# A minibinder against primosomal replication protein N

A phenylalanine sits on one strand of primosomal replication protein N from Betaproteobacteria, near two histidines and a stretch of aliphatic side chains. Loops and a short helical segment border this site, which was the target for a helical, 63-residue minibinder. All structures and binding changes described here were computed, not measured.

Target sequence: MNRVDLIAHVEEISPLRYTPSGLPVVEFRLIHESETEEAGIVRKVRLNLKSIAVGILAEKLIRQPLHTSLLFSGFLASGKNSKSVIFHIHSYQTVS

Starting binder: SDDDEEELLRAFSRAFRAYEQGDGEAARAEMLDLYRRFEEGDLDSDDAELLKAYAYELYREES

Predicted starting complex, target first:
């Protein structure tokens, strides 16, 4: 199973591009910030995660106000010939 | 070949649009077929690798 749910906001987002078949693609950075407690010690957590979306979701995401916290769902995989991990989303929703 | 890759990318785009429209059961079965076609084609483009990853993970997604 390779599923990730992450509360994050978009900090940077690329212009839309299209595959040869016309599928929209967007690349962006997700920032997650939270606090956690381990053994009575409060620790701040920050993630900066390279992310990608395709399809209608990509078109929707480029219109989303930056710095708004959202719940993203997707999977992790490395890009071609890359050591870095990319978060591939397939949905997101408002956090209420 | 370029023609084979373009045709496969178009097939993925159609299947993914069905997934986005909520027809997940039909789209999931098609994703397995697409993944196998991506593997058989041994395609090396960035877009082919991207869509192959989506095809694999969406097929394996539990609903």
């Amino acid at each position: 199973m390779n599923r990730v749910d992450l509360i994050a906001h978009v900090e940077e987002i690329s212009p839309l591009r299209y595959t040869p078949s016309g599928l929209p693609v967007v690349e962006f950075r997700l920032i997650h910030e939270s606090e956690t407690e381990e053994a009575g010690i409060v620790r701040k957590v920050r993630l900066n995660l390279k992310s990608i979306a395709v399809g209608i979701l990509a078109e929707k995401l480029i219109r989303q106000p930056l710095h708004t916290s959202l719940l993203f769902s997707g999977f992790l995989a490395s890009g071609k010939n890359s050591k870095s991990v990319i978060f591939h989303i397939h949905s997101y929703q408002t956090v209420s | 070949s370029d023609d084979d890759e373009e045709e496969l990318l178009r097939a993925f785009s159609r299947a993914f649009r069905a997934y986005e429209q909520g027809d997940g059961e039909a789209a999931r079965a098609e994703m397995l077929d697409l993944y196998r076609r991506f593997e058989e084609g041994d395609l090396d483009s960035d877009d082919a690798e991207l869509l192959k990853a989506y095809a694999y993970e969406l097929y394996r997604e539990e609903s």

The binder's first helix lay along target Pro20, Ser21 and Leu23 and reached Ile56. Its third helix crossed the strands bearing target Val25, Ile52, Phe75 and His88, while binder aspartates paired with target Arg17 and Lys80. Every edit was made to the binder, and each trial built on the running best, initially the starting design.

## Trial 1

Phe12Leu + Asp47Ala + Glu61Arg was expected to weaken binding greatly, and was dropped. The variant could not be placed reliably on the target. Binder Phe12 had rested on target Leu23, Asp47 had formed a salt bridge with target Arg17, and Glu61 had only grazed the surface. Losing an aromatic ring and a charge pair together may have been too costly.

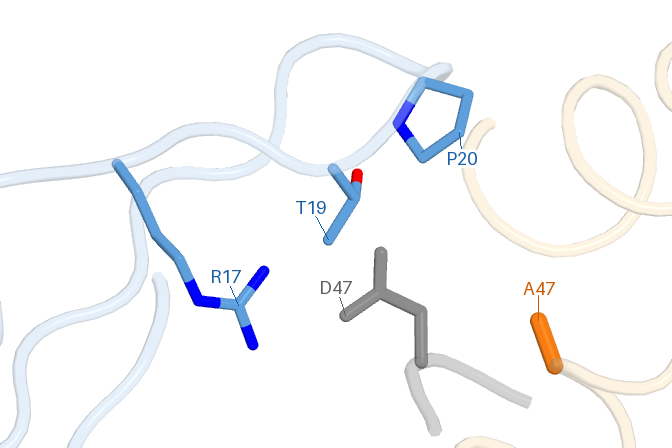
Asp47Ala near target Arg17, Thr19 and Pro20, with the variant laid onto the earlier pose, the old side chain gray, the new one orange and target residues blue. Dashes in these pictures mark polar contacts in a single prediction; the discussion ignores those that don't recur across predictions.

## Trial 2

On this prediction, Ser13Thr + Glu61Arg would make binding stronger, and the variant became the running best. In the first helix, Thr13 kept serine's hydrogen bond to target Ser21 and added packing against target Leu23. In the third, Arg61 lay against target His90 and hydrogen-bonded to it. These gains apparently outweighed its proximity to the positive target Arg3 and the loss of binder Glu20's bond to the target Leu57 backbone.

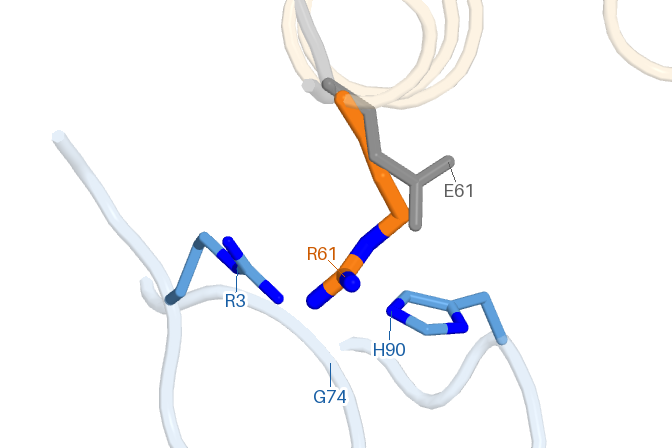
Glu61Arg beside target Arg3, Gly74 and His90.

## Trial 3

Thr13Glu + Glu20Phe: predicted binding deteriorated sharply versus the running best, and neither edit was kept. No dependable pose emerged. Glutamate put a longer, charged side chain where threonine had fitted against target Ser21 and Leu23. Phenylalanine could not accept the hydrogen bond that binder Glu20 had taken from the target Ile56 backbone. Either change could have unseated the first helix.

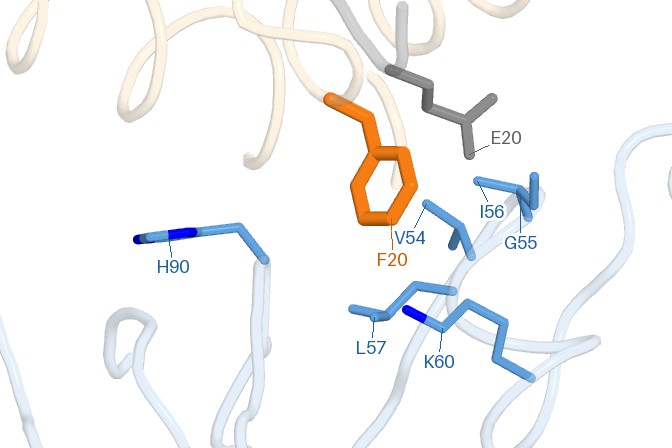
Glu20Phe near target Gly55, Ile56, Leu57 and Lys60.

## Trial 4

Asp44Glu + Arg61Tyr was expected to weaken binding severely, and was discarded. Asp44, in a binder loop, had paired with target Lys80, and Arg61 had bonded to target His90. Glutamate preserved the first charge, while tyrosine replaced a flexible side chain with a rigid ring. With the pose uncertain, the contacts could not explain the loss.

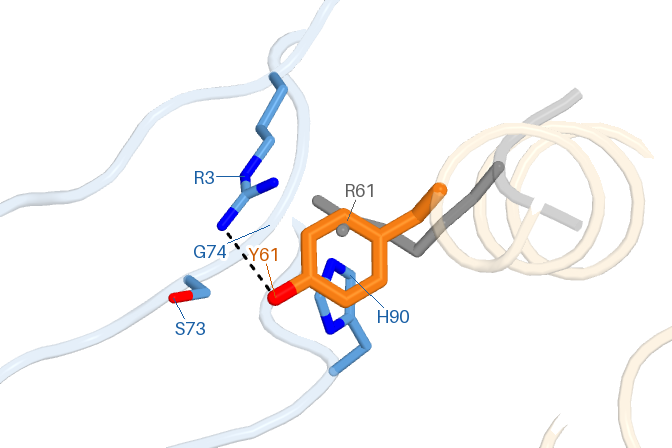
Arg61Tyr near target Arg3, Ser73, Gly74 and His90.

## Trial 5

On this prediction, Tyr54Leu + Glu57Asn would leave binding about the same, so the running best stood. Binder Tyr54 had packed against target Val54, Phe75, His88 and Ile89 and hydrogen-bonded to the backbone of target Ile52 and Ile89. Leucine retained only the Val54 contact. Asn57 stayed on target Phe75 but left target Asn2. Fresh packing by binder Phe16 and Leu50, or the removal of a charge beside Phe75, may have compensated.

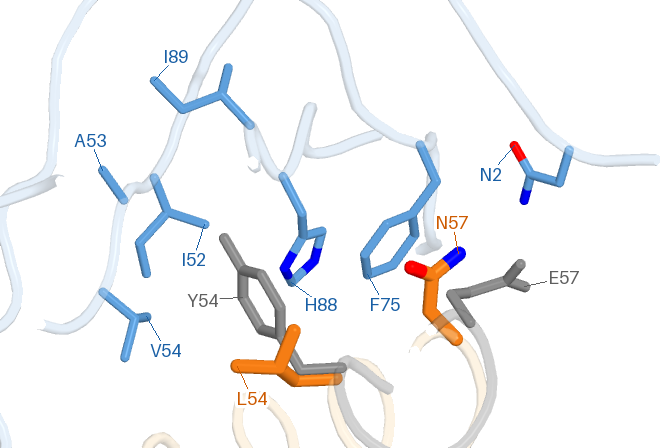
Tyr54Leu + Glu57Asn among target Asn2, Val54, Phe75 and His88.

## Trial 6

Phe16Met + Glu49Asp: predicted binding fell far below the running best, which stayed in place. Binder Phe16 had covered target Val54, whereas methionine merely brushed target His90. Asp49 turned a packing contact with target Lys80 into a salt bridge, and binder Asp46 gained one too, but Asp44 lost its own. Extra charge pairing at this exposed lysine apparently could not replace the ring's packing.

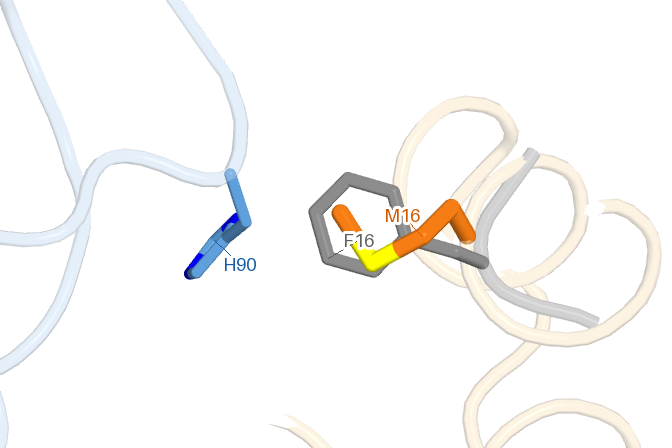
Phe16Met near target His90, with the old binder laid onto the new pose.

## Trial 7

Glu20Arg + Ala53Val was expected to weaken binding substantially, and was set aside. Arg20 gave up glutamate's hold on target Gly55 and Ile56, bonded instead to the target His90 backbone, and brought positive charge near target Lys60. Val53 touched target Phe75, as alanine had. The charge reversal seemed the likelier cause, though it was not tested alone.

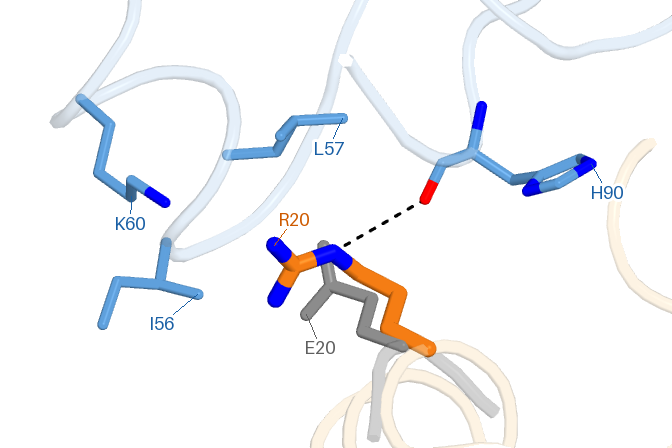
Glu20Arg near target Ile56, Lys60 and His90, with the old binder laid onto the new pose.

## Trial 8

On this prediction, Asp44Gln + Glu57Tyr would make binding much weaker, and the pair went no further. The variant found no convincing placement. Glutamine removed the charge facing target Lys80, and tyrosine put a bulky ring where glutamate had fitted against target Asn2 and Phe75. Crowding there was plausible but unconfirmed.

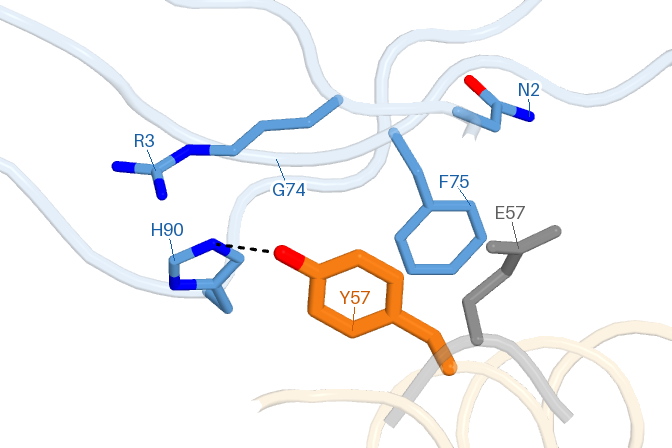
Glu57Tyr near target Asn2, Phe75 and His90.

## Trial 9

Asp46Val + Tyr54His: predicted binding deteriorated versus the running best, and both edits were dropped. Binder position 46, early in the third helix, scarcely reached the target before or after. His54 stayed against target Phe75 and His88 and hydrogen-bonded to the latter, but lost tyrosine's backbone bonds and its packing on target Val54. Leucine had kept Val54 covered in trial 5, so that nonpolar contact may have mattered.

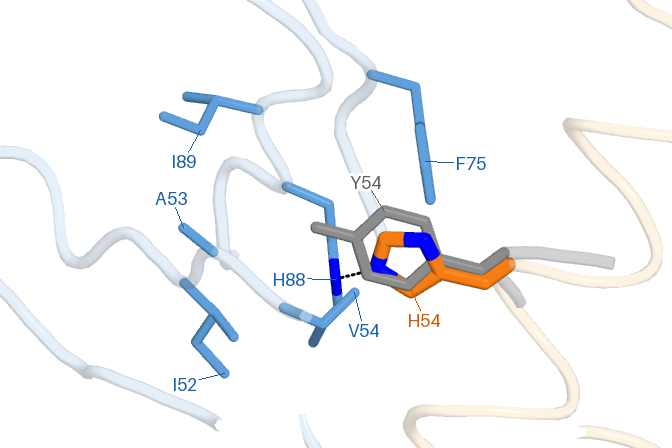
Tyr54His among target Ile52, Val54, Phe75, His88 and Ile89.

## Trial 10

Leu50Arg + Leu51Gly was expected to weaken binding heavily, and was not retained. These third-helix leucines had covered target Val25, Ile52 and Leu23. Arg50 kept Val25 but lost Ile52 and placed its charge near target Arg17, while Gly51 made no lasting contact. Repulsion, lost hydrophobic packing and glycine's tendency to loosen helices could all have contributed.

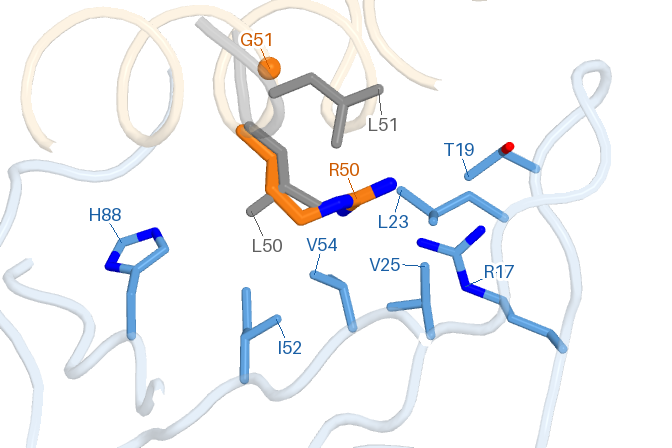
Leu50Arg + Leu51Gly facing target Arg17, Leu23, Val25 and Ile52.

## Trial 11

On this prediction, Leu51Met + Glu57Asn would make binding stronger, and this became the running best. The longer Met51 kept target Leu23 and also reached target Thr19. Asn57 again touched target Phe75 without Asn2. Elsewhere, binder Thr13 settled against target Ser21, Leu50 reached target Val54, and Arg61 no longer sat close to target Arg3. The fit seemed generally closer, with neither edit separately responsible on this evidence.

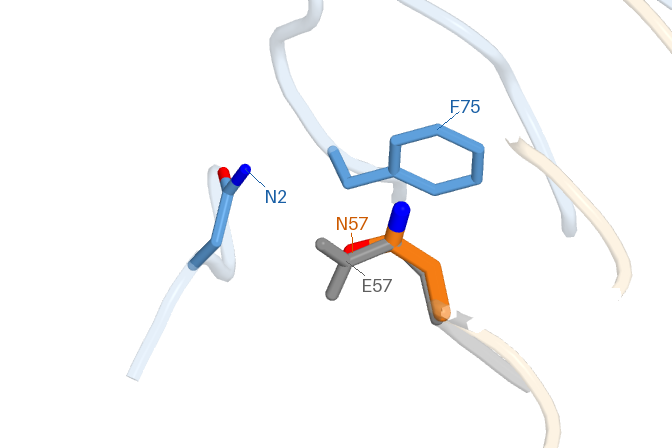
Glu57Asn beside target Asn2 and Phe75.

## Trial 12

Thr13Val + Asn57Leu: predicted binding dropped steeply from the running best, and the variant was abandoned. Its position on the target was unresolved. Valine matches threonine's shape but lacks the hydroxyl for bonding to target Ser21, and leucine removed the polar amide beside target Phe75. Both edits roughly preserved size, suggesting that at least one polar group mattered.

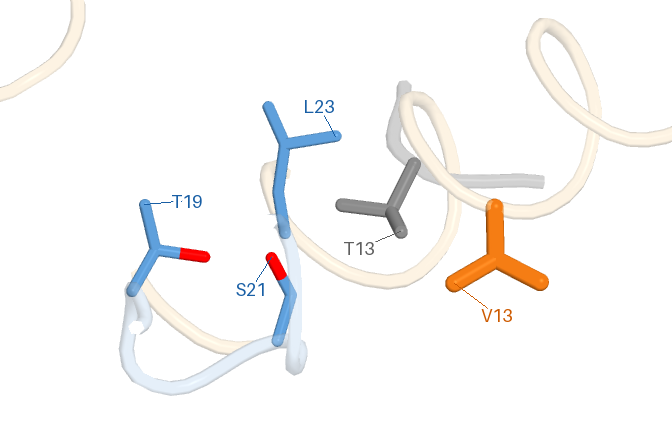
Thr13Val near target Thr19, Ser21 and Leu23, with the variant laid onto the earlier pose.

## Trial 13

Asp23Arg + Ala53Asn + Glu62Leu was expected to improve binding, and all three were carried into the running best. Binder Ala53 had touched only target Phe75. Asparagine also packed against target Ala77 and His88, with its amide hydrogen-bonding to His88 and the target Ser78 backbone. That made it the likeliest contributor. Binder positions 23 and 62 stayed clear of the target, although their edits made the acidic binder less negative and could have helped indirectly.

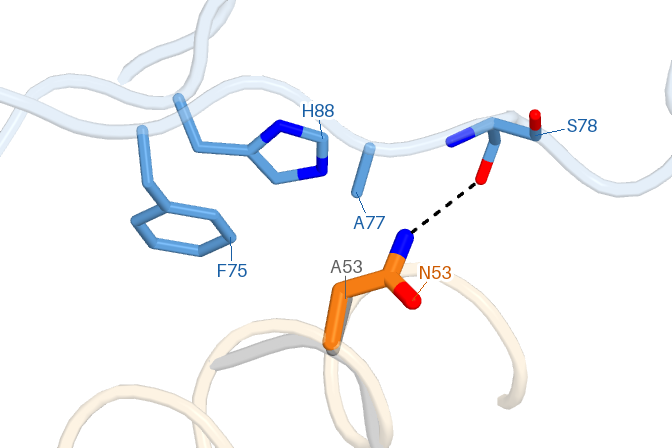
Ala53Asn among target Phe75, Ala77, Ser78 and His88.

## Trial 14

On this prediction, Glu20Leu + Asp47Trp + Leu50Thr would make binding far weaker, so the running best was unchanged. Trp47 spread over target Arg17, Thr19, Pro20 and Val25 but sacrificed the Arg17 salt bridge. Leu20 lost the bond to target Ile56, and Thr50 hardly reached target Ile52. Binder Leu9 and Thr13 also lost their hydrogen bonds to target Ser21, suggesting that the first helix had been displaced.

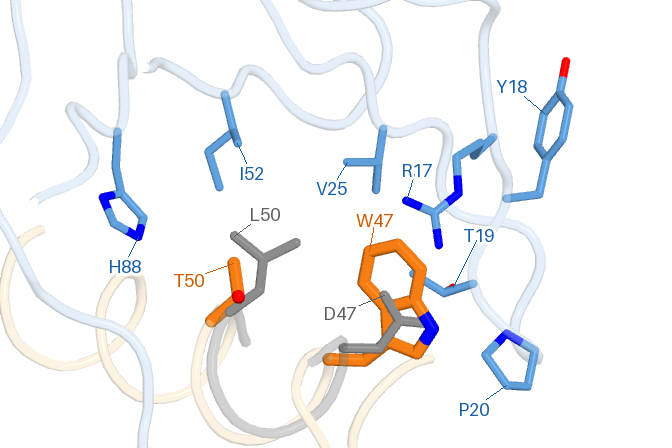
Asp47Trp + Leu50Thr near target Arg17, Thr19, Pro20, Val25 and Ile52.

## Trial 15

Arg10Lys + Arg14Ala + Glu49Gln: predicted binding held steady versus the running best, and the edits were not adopted. Lys10 touched target Ser21 as arginine had, and binder position 14 remained out of contact. Gln49 preserved the packing on target Gly79 and Lys80. Binder Asp44 lost its salt bridge to Lys80, so charge pairing there appeared dispensable.

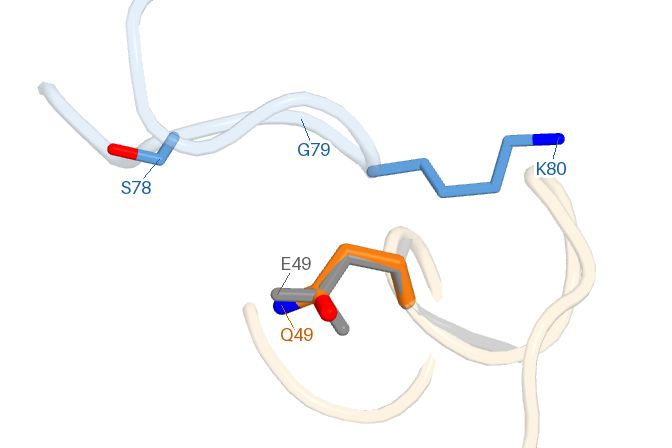
Glu49Gln beside target Ser78, Gly79 and Lys80.

## Trial 16

Phe16His + Ala29Glu + Tyr56Gln was expected to leave binding essentially as it was, and the running best remained. His16 kept target Val54 covered but let go of target Leu23. Binder positions 29 and 56 made no sustained contact. Compared with methionine in trial 6, this suggested that a flat ring suited position 16, although the accompanying edits differed.

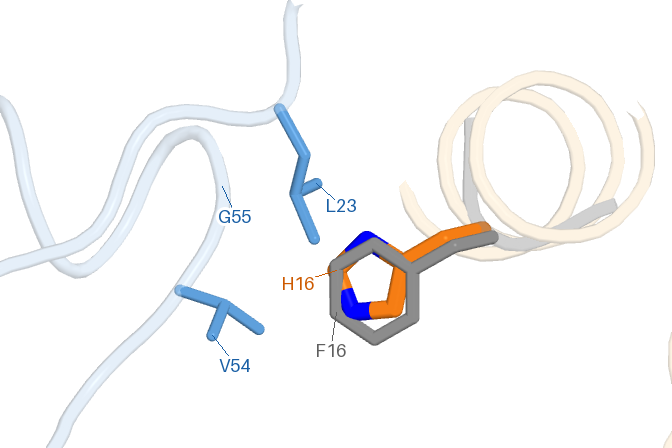
Phe16His near target Leu23, Val54 and Gly55.

## Trial 17

On this prediction, Asp44Ser + Asp46Val + Leu50Val would make little difference to binding, and none was carried forward. Ser44 gave up the salt bridge to target Lys80, which Val46 only skimmed. Val50 retained target Ile52 while losing Val25 and Val54, so a smaller nonpolar residue apparently sufficed. In hindsight, the losses in trials 4, 8 and 9 were hard to blame simply on removing these aspartates.

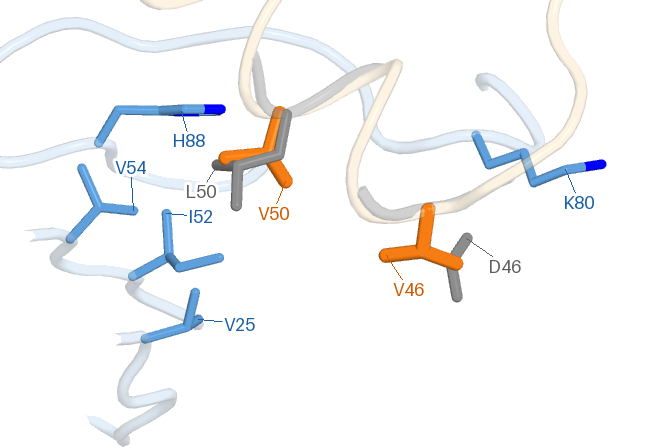
Leu50Val + Asp46Val near target Val25, Ile52, Val54 and Lys80.

## Trial 18

Glu20Tyr + Asp46Asn + Met51Tyr: predicted binding deteriorated greatly versus the running best, and the set was dropped. Tyr20 lay against target Ile56 and Leu57 without glutamate's backbone bond. Tyr51 kept target Leu23 and bonded to Ser21 but left Thr19, while Asn46 had no steady partner. Binder Asn53 also lost its bond to target His88. The two bulky rings may have shifted the fit.

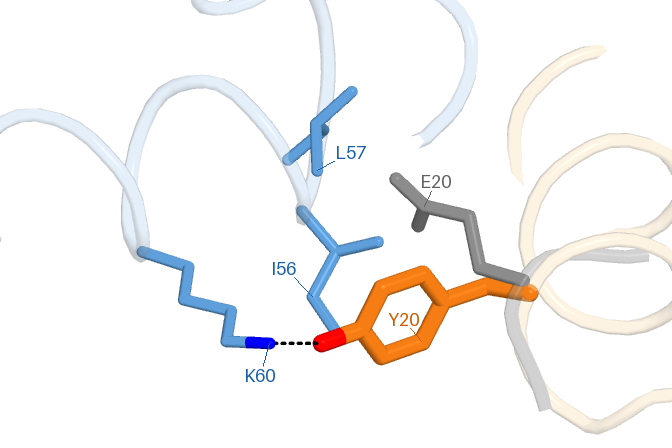
Glu20Tyr near target Ile56, Leu57 and Lys60, with the old binder laid onto the new pose.

## The overall best and what the target wants

The design from trial 13 was the overall best, with a confidently modelled interface and far stronger predicted binding than the start. It carried Ser13Thr + Asp23Arg + Leu51Met + Ala53Asn + Glu57Asn + Glu61Arg + Glu62Leu.

Final binder: SDDDEEELLRAFTRAFRAYEQGRGEAARAEMLDLYRRFEEGDLDSDDAELMKNYAYNLYRRLS

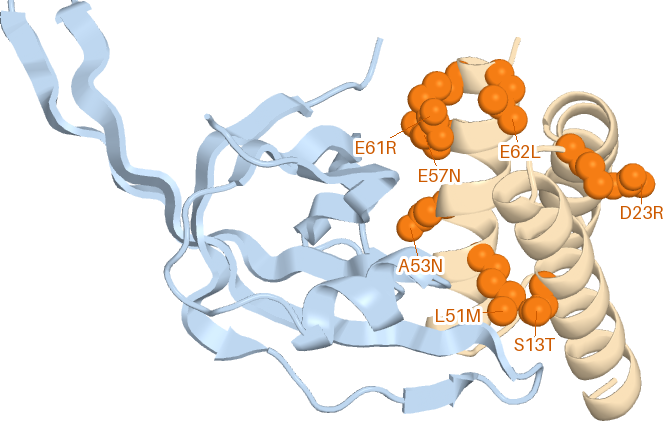
The whole final complex, with the target pale blue, the binder pale orange and side chains that differ from the start as orange spheres.

The predictions favored a nonpolar center over target Leu23, Val25, Ile52 and Val54. The binder supplied Phe12, a ring at 16, leucine or valine at 50, methionine at 51 and Tyr54, whose hydroxyl could reach the target backbone.

Around that center they favored well-placed polar groups: binder Thr13 for target Ser21, Glu20 for the Ile56 backbone, and Asp47 for Arg17. Along target Phe75, Ser78, His88 and His90, they favored asparagines at binder positions 53 and 57, with Arg61 beyond them. Every variant replacing Glu20 or Asp47 fared far worse, though always alongside other edits. Charge pairing with target Lys80 appeared optional.

With the same caution about combined edits, the predictions argued against positive charge near target Arg17 or Lys60, losing the hydroxyl at binder position 13, glycine at 51, and large aromatic replacements at 20, 47, 51, 57 or 61.